# A minibinder against a DUF1285 domain-containing protein

A single phenylalanine lies among the leucines of this binding site on a DUF1285 domain-containing protein from Oceanobacter. Charged and polar side chains border the hydrophobic surface around it.

Target sequence: MSLQSLLEALGKQPSGMLPPVKDWHPDFCGEIDIRIDAAGNWFHEGGQITREPLVRLFASVLRKDGNDYFLVTPQEKLQIQVEDVPFQIIAIERQNGVIQGITNVGDSFEISASQPFESDMQNGVDVPVVDIRQGLKARLGRNAYYQLIDWCEEDNGRYFVRSGDYRYWFEGLTD

Starting binder, 81 residues: SEEARRARVRAALKRMFGLESAESEEELMRELRARLRKVHRKLAGEDGDVDEEEIDERADDSIRGNVLYAVMMGELEAERQ

A model of the two together, with the target as the first chain:
Amino acid sequence: MSLQSLLEALGKQPSGMLPPVKDWHPDFCGEIDIRIDAAGNWFHEGGQITREPLVRLFASVLRKDGNDYFLVTPQEKLQIQVEDVPFQIIAIERQNGVIQGITNVGDSFEISASQPFESDMQNGVDVPVVDIRQGLKARLGRNAYYQLIDWCEEDNGRYFVRSGDYRYWFEGLTD
Amino acid sequence: SEEARRARVRAALKRMFGLESAESEEELMRELRARLRKVHRKLAGEDGDVDEEEIDERADDSIRGNVLYAVMMGELEAERQ
Repeated sequence: MSLQSLLEALGKQPSGMLPPVKDWHPDFCGEIDIRIDAAGNWFHEGGQITREPLVRLFASVLRKDGNDYFLVTPQEKLQIQVEDVPFQIIAIERQNGVIQGITNVGDSFEISASQPFESDMQNGVDVPVVDIRQGLKARLGRNAYYQLIDWCEEDNGRYFVRSGDYRYWFEGLTD
Repeated sequence: SEEARRARVRAALKRMFGLESAESEEELMRELRARLRKVHRKLAGEDGDVDEEEIDERADDSIRGNVLYAVMMGELEAERQ
């Protein structure tokens, strides 16, 4: 296995496969000055990382251990700072009655009982999150949130949205 | 450039694994693979029942992860420039 073939594979439109970071258990733990703000923007030493492929690359090795977030390799894990949750849900749609979405870092997901919306109250308003992978959560962005609200149905003064057979009941939405 | 990126990746891998003495890229990659195979063989001994093909696959996945990380660190360094 040559370095050239590995670099060529990374540059040739990778399959979108995530590295197996969950299988890596490095002995060394340190810090790196990287911060993800509440809107899902990445910063290194105070400067925003604006190149989308680079952001996606960093997101691919992100791991949550306990309440802390790390960029992980086989040799080391480096703690970073996350102000809210690491990802944003930037688009949702309903296909055949099932809600599907994408994150700002390119993850696709489907809402179901096995991957549900989770309630999270933000200043008296339920702005749901989704566990995208292994504790890495995404929060509904503004446009996606308003679209989800447009899909709401009412039953006995309570509001919910459907995704297939799954129903998500909003907190704090009542008569 | 591609050449500058490749040089940064080699340097990062050398630092990460203490392989600064490698005299060629081929030697670097051979030594890297040997070290990662050793790690995964040790881990497999704790679990039992893992064959050589699986050890090779795990080592290859680790190589891919470490090359990816070396690319990331090199891009951060280049961005600071």

All structures and effects on binding were computed, based on how a structure prediction model judged each interface, and none was measured. Initially, the binder's third helix made most of the contacts, with its M72 and L76 against the target's phenylalanine, F58. Every swap below is in the binder, and each design was built on and compared with the best design so far.

## F17→S, I63→L, L68→A and L76→I

These four swaps seemed to leave predicted affinity lower. The model could not place the binder reliably, so only the old contacts were known. Binder L68 had rested on target L10, P19, L57 and V61, and binder L76 on target I34, H44 and F58. Alanine may have left the first patch underfilled, though no swap could be singled out.

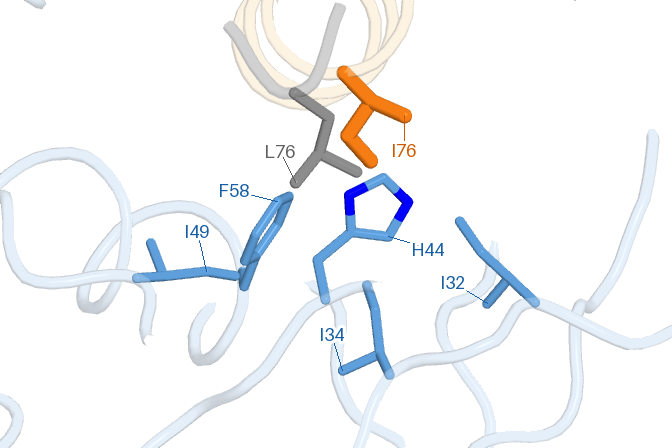
L76→I beside target I32, I34, H44, I49 and F58, with the old side chain gray, the new one orange and the target's residues blue. These views use one predicted model apiece and draw its polar contacts as dashes; the discussion ignores those that don't recur across predictions.

## R5→K, E75→R and R80→N

Once these swaps were made, binding was expected to decrease. No dependable pose emerged. On the third helix, binder E75 had formed a salt bridge with target R51, and binder R80 another with target E45. Reversing the first charge and removing the second probably cost both pairings.

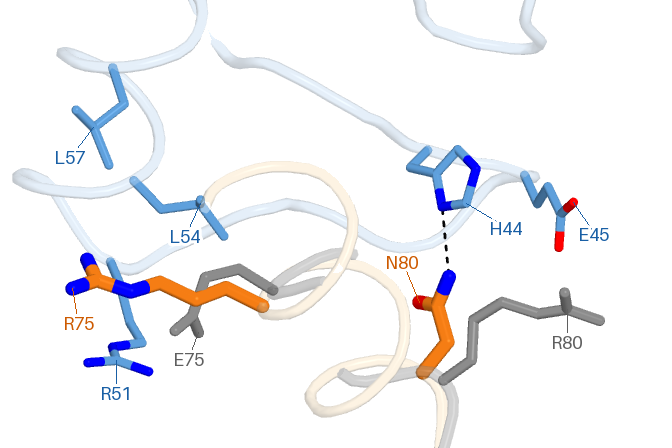
E75→R and R80→N near target H44, E45, R51, L54 and L57.

## L68→I

In our computational screen, L68→I was predicted to strengthen binding greatly, and it was carried forward. Isoleucine touched the same target residues as leucine: L10, P19, L57 and V61. Elsewhere, binder R5 and R64 gained hydrogen bonds to the backbone of target L7 and M17, respectively, and R64 settled against target P19. Binder R80 stopped packing on target H44 and E45 but kept its salt bridge. Isoleucine branches closer to the backbone, which may have seated the helix differently.

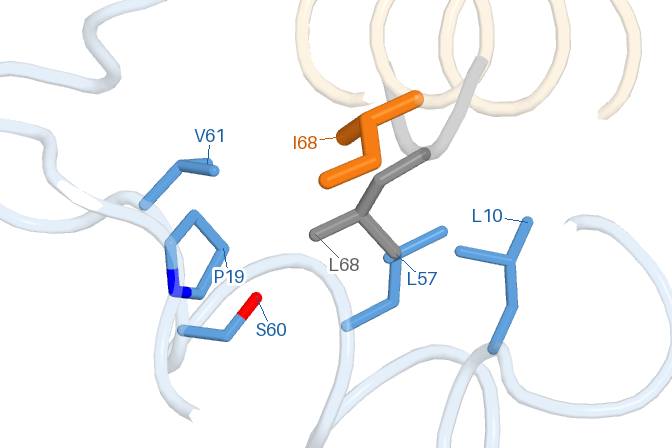
L68→I among target L10, P19, L57, S60 and V61.

## G65→Y

Against the best design so far, G65→Y was much weaker in predicted binding. This third-helix glycine had only grazed target W24, T73 and P74, and the variant had no trustworthy pose. The helix probably passed too close to the target here to admit an aromatic ring.

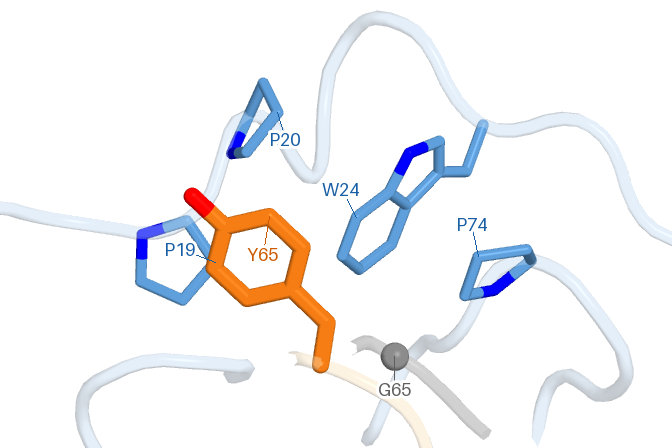
G65→Y near target P19, P20, W24 and P74.

## R80→L

R80→L appeared to impair modelled binding severely. Leucine, near the binder's C-terminus, lay against target H44 but could not replace the salt bridge to target E45. Binder R5 also lost its hydrogen bond to target L7. As a lone swap, this suggested that charge was worth more here than a nonpolar contact.

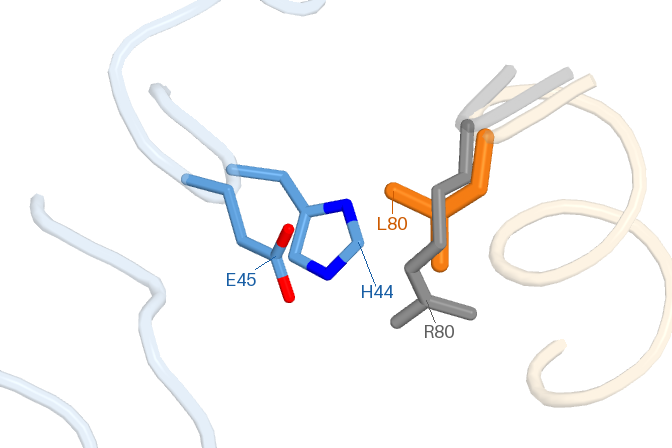
R80→L beside target H44 and E45.

## F17→L, E25→Y, I68→F and E79→K

Together, these swaps seemed to leave predicted affinity far lower. The binder's placement was uncertain. Phenylalanine may have been too bulky for the patch that binder I68 filled, and lysine put a positive charge where binder E79 had paired with target R51. Either could have contributed, as could the other swaps.

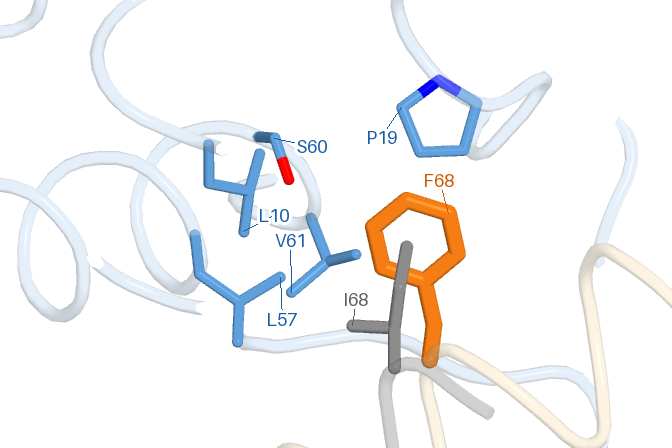
I68→F among target L10, P19, L57, S60 and V61.

## D61→W, E75→A, L76→M and E79→D

With these swaps in place, binding was expected to fall sharply. Binder A75 still touched target L54, but neither it nor the shortened D79 formed a salt bridge with target R51. Binder M76 reached target I32 but left F58. Binder W61 spread over target L18, P19 and P20, while binder R64 lost its hold on target M17 and P19, and R5 its bond to target L7. The added aromatic surface apparently did not offset these losses.

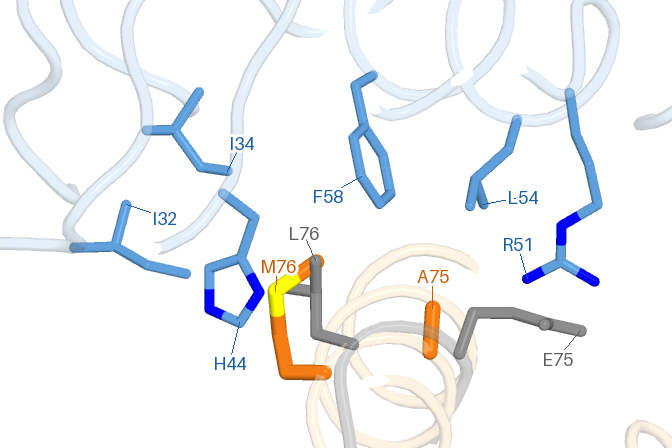
L76→M and E75→A near target I32, I34, H44, R51, L54 and F58.

## M72→L, L76→H and E79→Y

This combination was predicted to weaken binding greatly. It yielded no reliable pose. Binder M72 had reached target L57, F58, V61 and L71, and binder L76 had also met target F58. A shorter branched chain and a polar ring may have suited this hydrophobic surface poorly, while tyrosine removed a charge facing target R51.

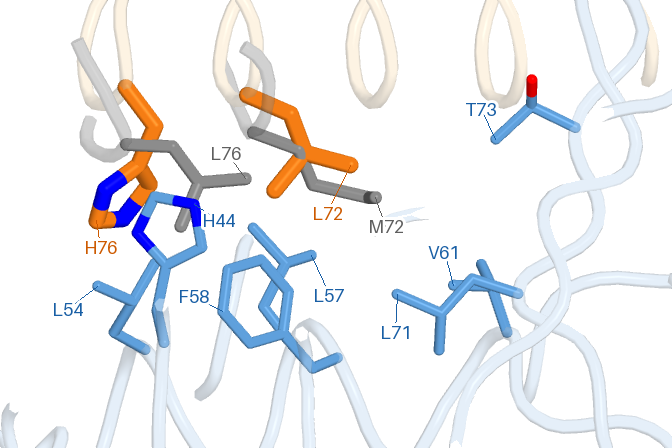
M72→L and L76→H, laid onto the earlier design's pose, near target H44, L54, L57, F58, V61, L71 and T73.

## K42→R, L43→K and E79→L

Relative to the best design so far, this design was stronger in predicted binding, and all three swaps were kept. Binder positions 42 and 43, on the second helix, had no stable target contact before or after. Binder L79 traded the salt bridge with target R51 for packing on I49, and binder R80 regained packing on target E45. With binder E75 still present to pair with target R51, a nonpolar neighbor may have been more useful than a second acid, although that swap was not tested alone.

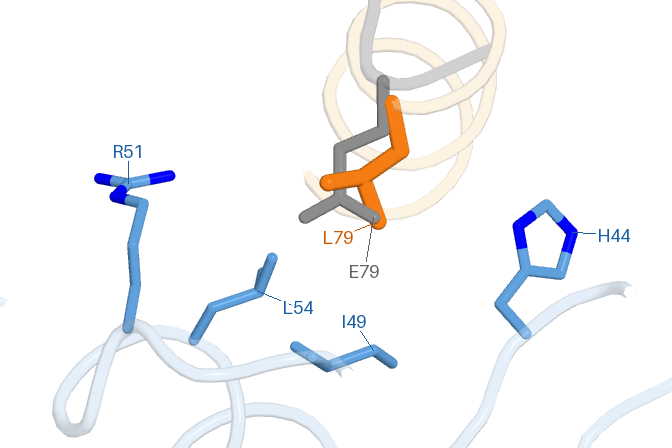
E79→L beside target H44, I49, R51 and L54.

## E25→M, L79→F and R80→A

These swaps appeared to impair predicted binding heavily. Binder F79 still met target I49, but binder A80 lost its grip on target H44 and E45, salt bridge included. On the second helix, binder positions 25 and 29 both left target L3. Binder R6 also left target Q4 and L7, and binder R5 came near the like-charged target R51. The result was consistent with R80→L, though the disturbance was wider.

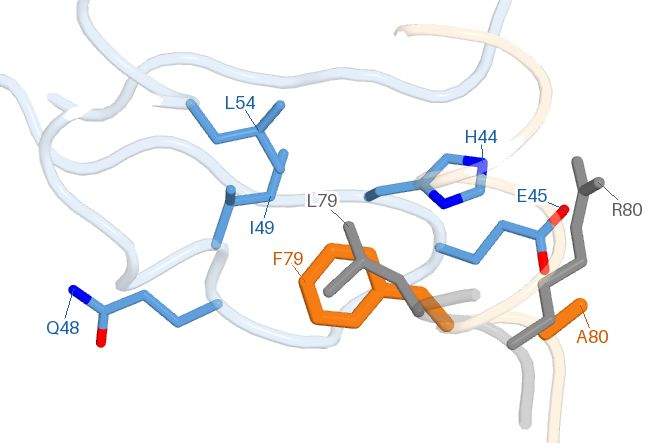
L79→F and R80→A near target H44, E45, Q48, I49 and L54.

## R33→K

R33→K seemed to leave predicted affinity about where it was, and it was not kept. Neither side chain at this second-helix position held a target contact, and the charge was conserved. Binder L79 picked up target H44 without evident benefit.

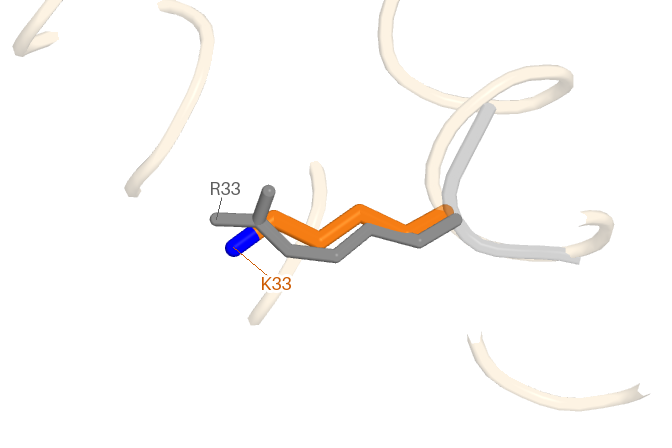
R33→K, with no target residue close enough to be drawn.

## V39→K, D47→A, I63→V and M73→R

Once these swaps were introduced, binding was expected to increase, and all four were carried forward. Binder M73 had only brushed target L78, whereas arginine formed a salt bridge with target E76. Binder V63 gave up packing on target M1 and merely skimmed L6, while positions 39 and 47 stayed without steady contacts. Binder L79 added target H44 and L54. The new charge pair was a plausible contributor, but this design did not isolate it.

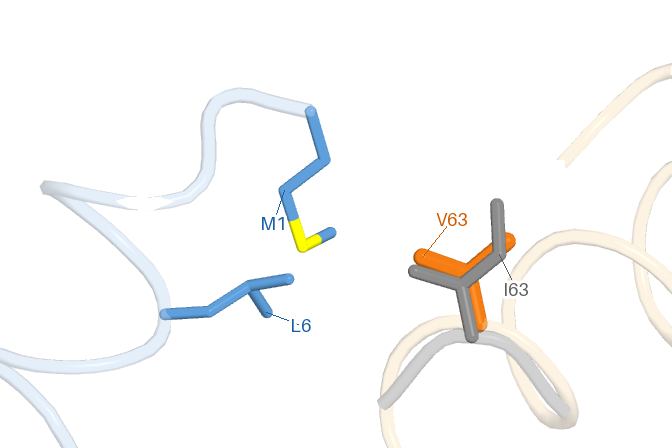
I63→V near target M1 and L6.

## R5→Y, D61→I, S62→Y and I68→Y

In the screen, this set was predicted to weaken binding substantially. Binder I61 and Y62 both reached target W24, and Y62 hydrogen-bonded to the backbone of target D23. However, binder Y68 lost target L10 while touching L57, and binder Y5 lost the bond to target L7. Binder R64 came away from target L6 and P19, and binder V67 from target L3. The larger side chains may have pushed the binder off the target's N-terminal helix.

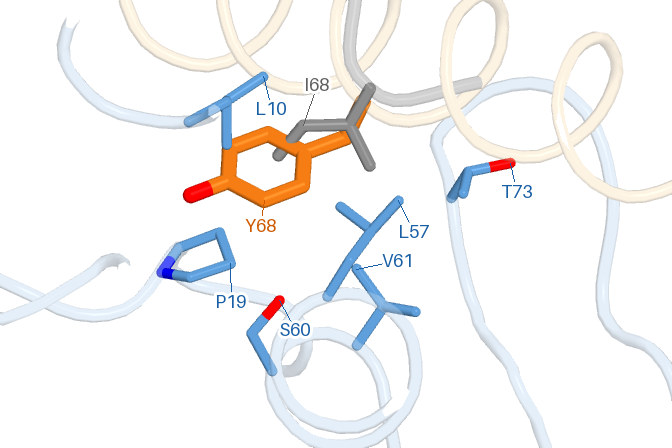
I68→Y among target L10, P19, L57, S60, V61 and T73.

## N66→Y, Y69→R and R73→K

Against the best design so far, this one was far weaker in modelled binding. Binder R69 and K73 both formed salt bridges with target E76, but binder position 69 no longer laid a ring against it. Binder Y66 packed on target P74 and Q75 without asparagine's hydrogen bond to Q75, and binder I68 lost target V61. An extra charge pair apparently could not replace the earlier fit.

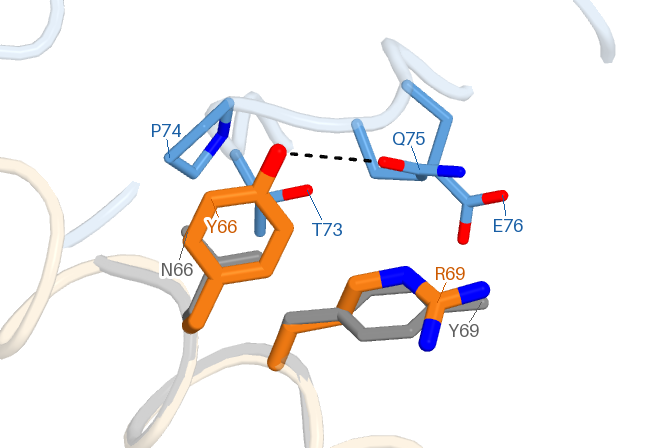
Y69→R and N66→Y beside target T73, P74, Q75 and E76.

## R5→F, L28→F and H40→L

These swaps appeared to reduce predicted binding. On the first helix, binder F5 packed on target L7 in place of hydrogen-bonding to its backbone. Binder positions 28 and 40 made no lasting target contact either way. Binder R6 gained target L3, but binder V67, V71 and L79 lost target L6, L10 and L54, respectively, suggesting a looser third helix.

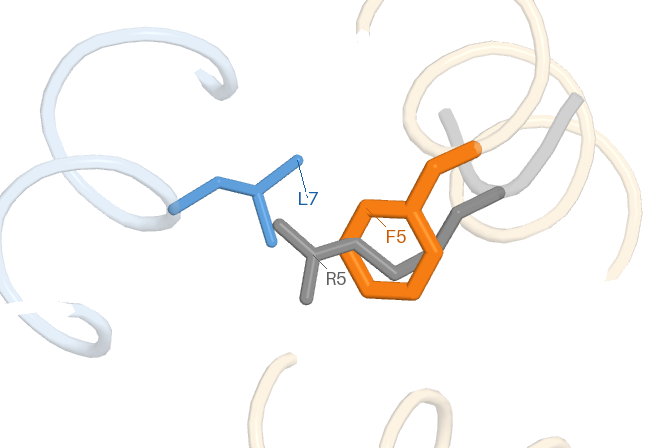
R5→F beside target L7.

## R73→L

R73→L seemed to leave predicted affinity lower. Leucine lost the salt bridge with target E76 and found no stable contact of its own. Binder Y69 gained a hydrogen bond to that glutamate, apparently too little to compensate. This lone swap supported a role for the positive charge.

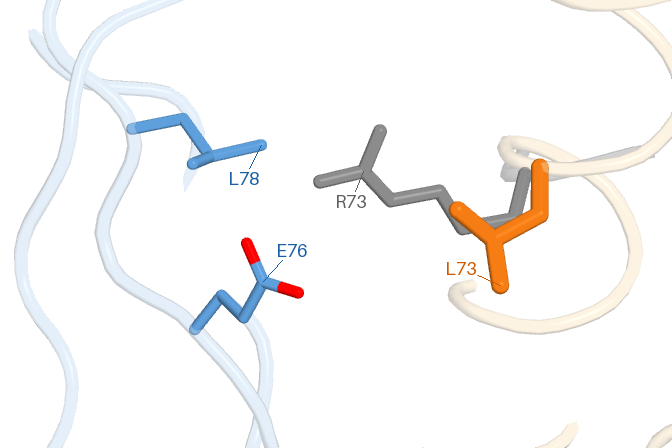
R73→L near target E76 and L78.

## What the predictions favor

The best design overall carried V39→K, K42→R, L43→K, D47→A, I63→V, L68→I, M73→R and E79→L. Its interface was modelled with confidence, and it was predicted to bind far better than the start.

Final binder: SEEARRARVRAALKRMFGLESAESEEELMRELRARLRKKHRRKAGEAGDVDEEEIDERADDSVRGNVIYAVMRGELEALRQ

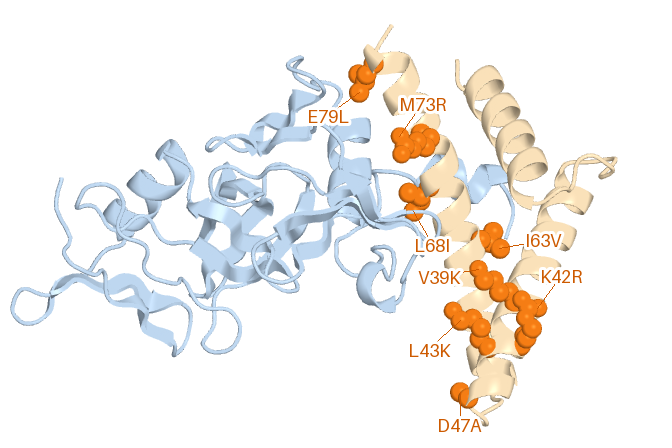
The final complex, with the target pale blue, the binder pale orange and side chains that differ from the start as orange spheres.

The predictions favored a third helix with a hydrophobic center. The clearest preference was for isoleucine over leucine at binder position 68, facing target L10, P19 and V61. Binder M72 and L76 covered target F58, and binder L79 met target H44, I49 and L54, though these were never varied alone.

Around that center, the predictions favored complementary charges: arginine at binder positions 73 and 80 for target E76 and E45 and, less certainly, glutamate at 75 for target R51. Binder R5 and R64 supplied hydrogen bonds to the target's backbone, while binder N66 and Y69 fitted around target Q75.

The swaps to avoid were tyrosine in place of binder G65 and leucine in place of either R73 or R80. Designs with alanine or an aromatic ring at binder position 68 also fared worse in the predictions, although always in the company of other swaps.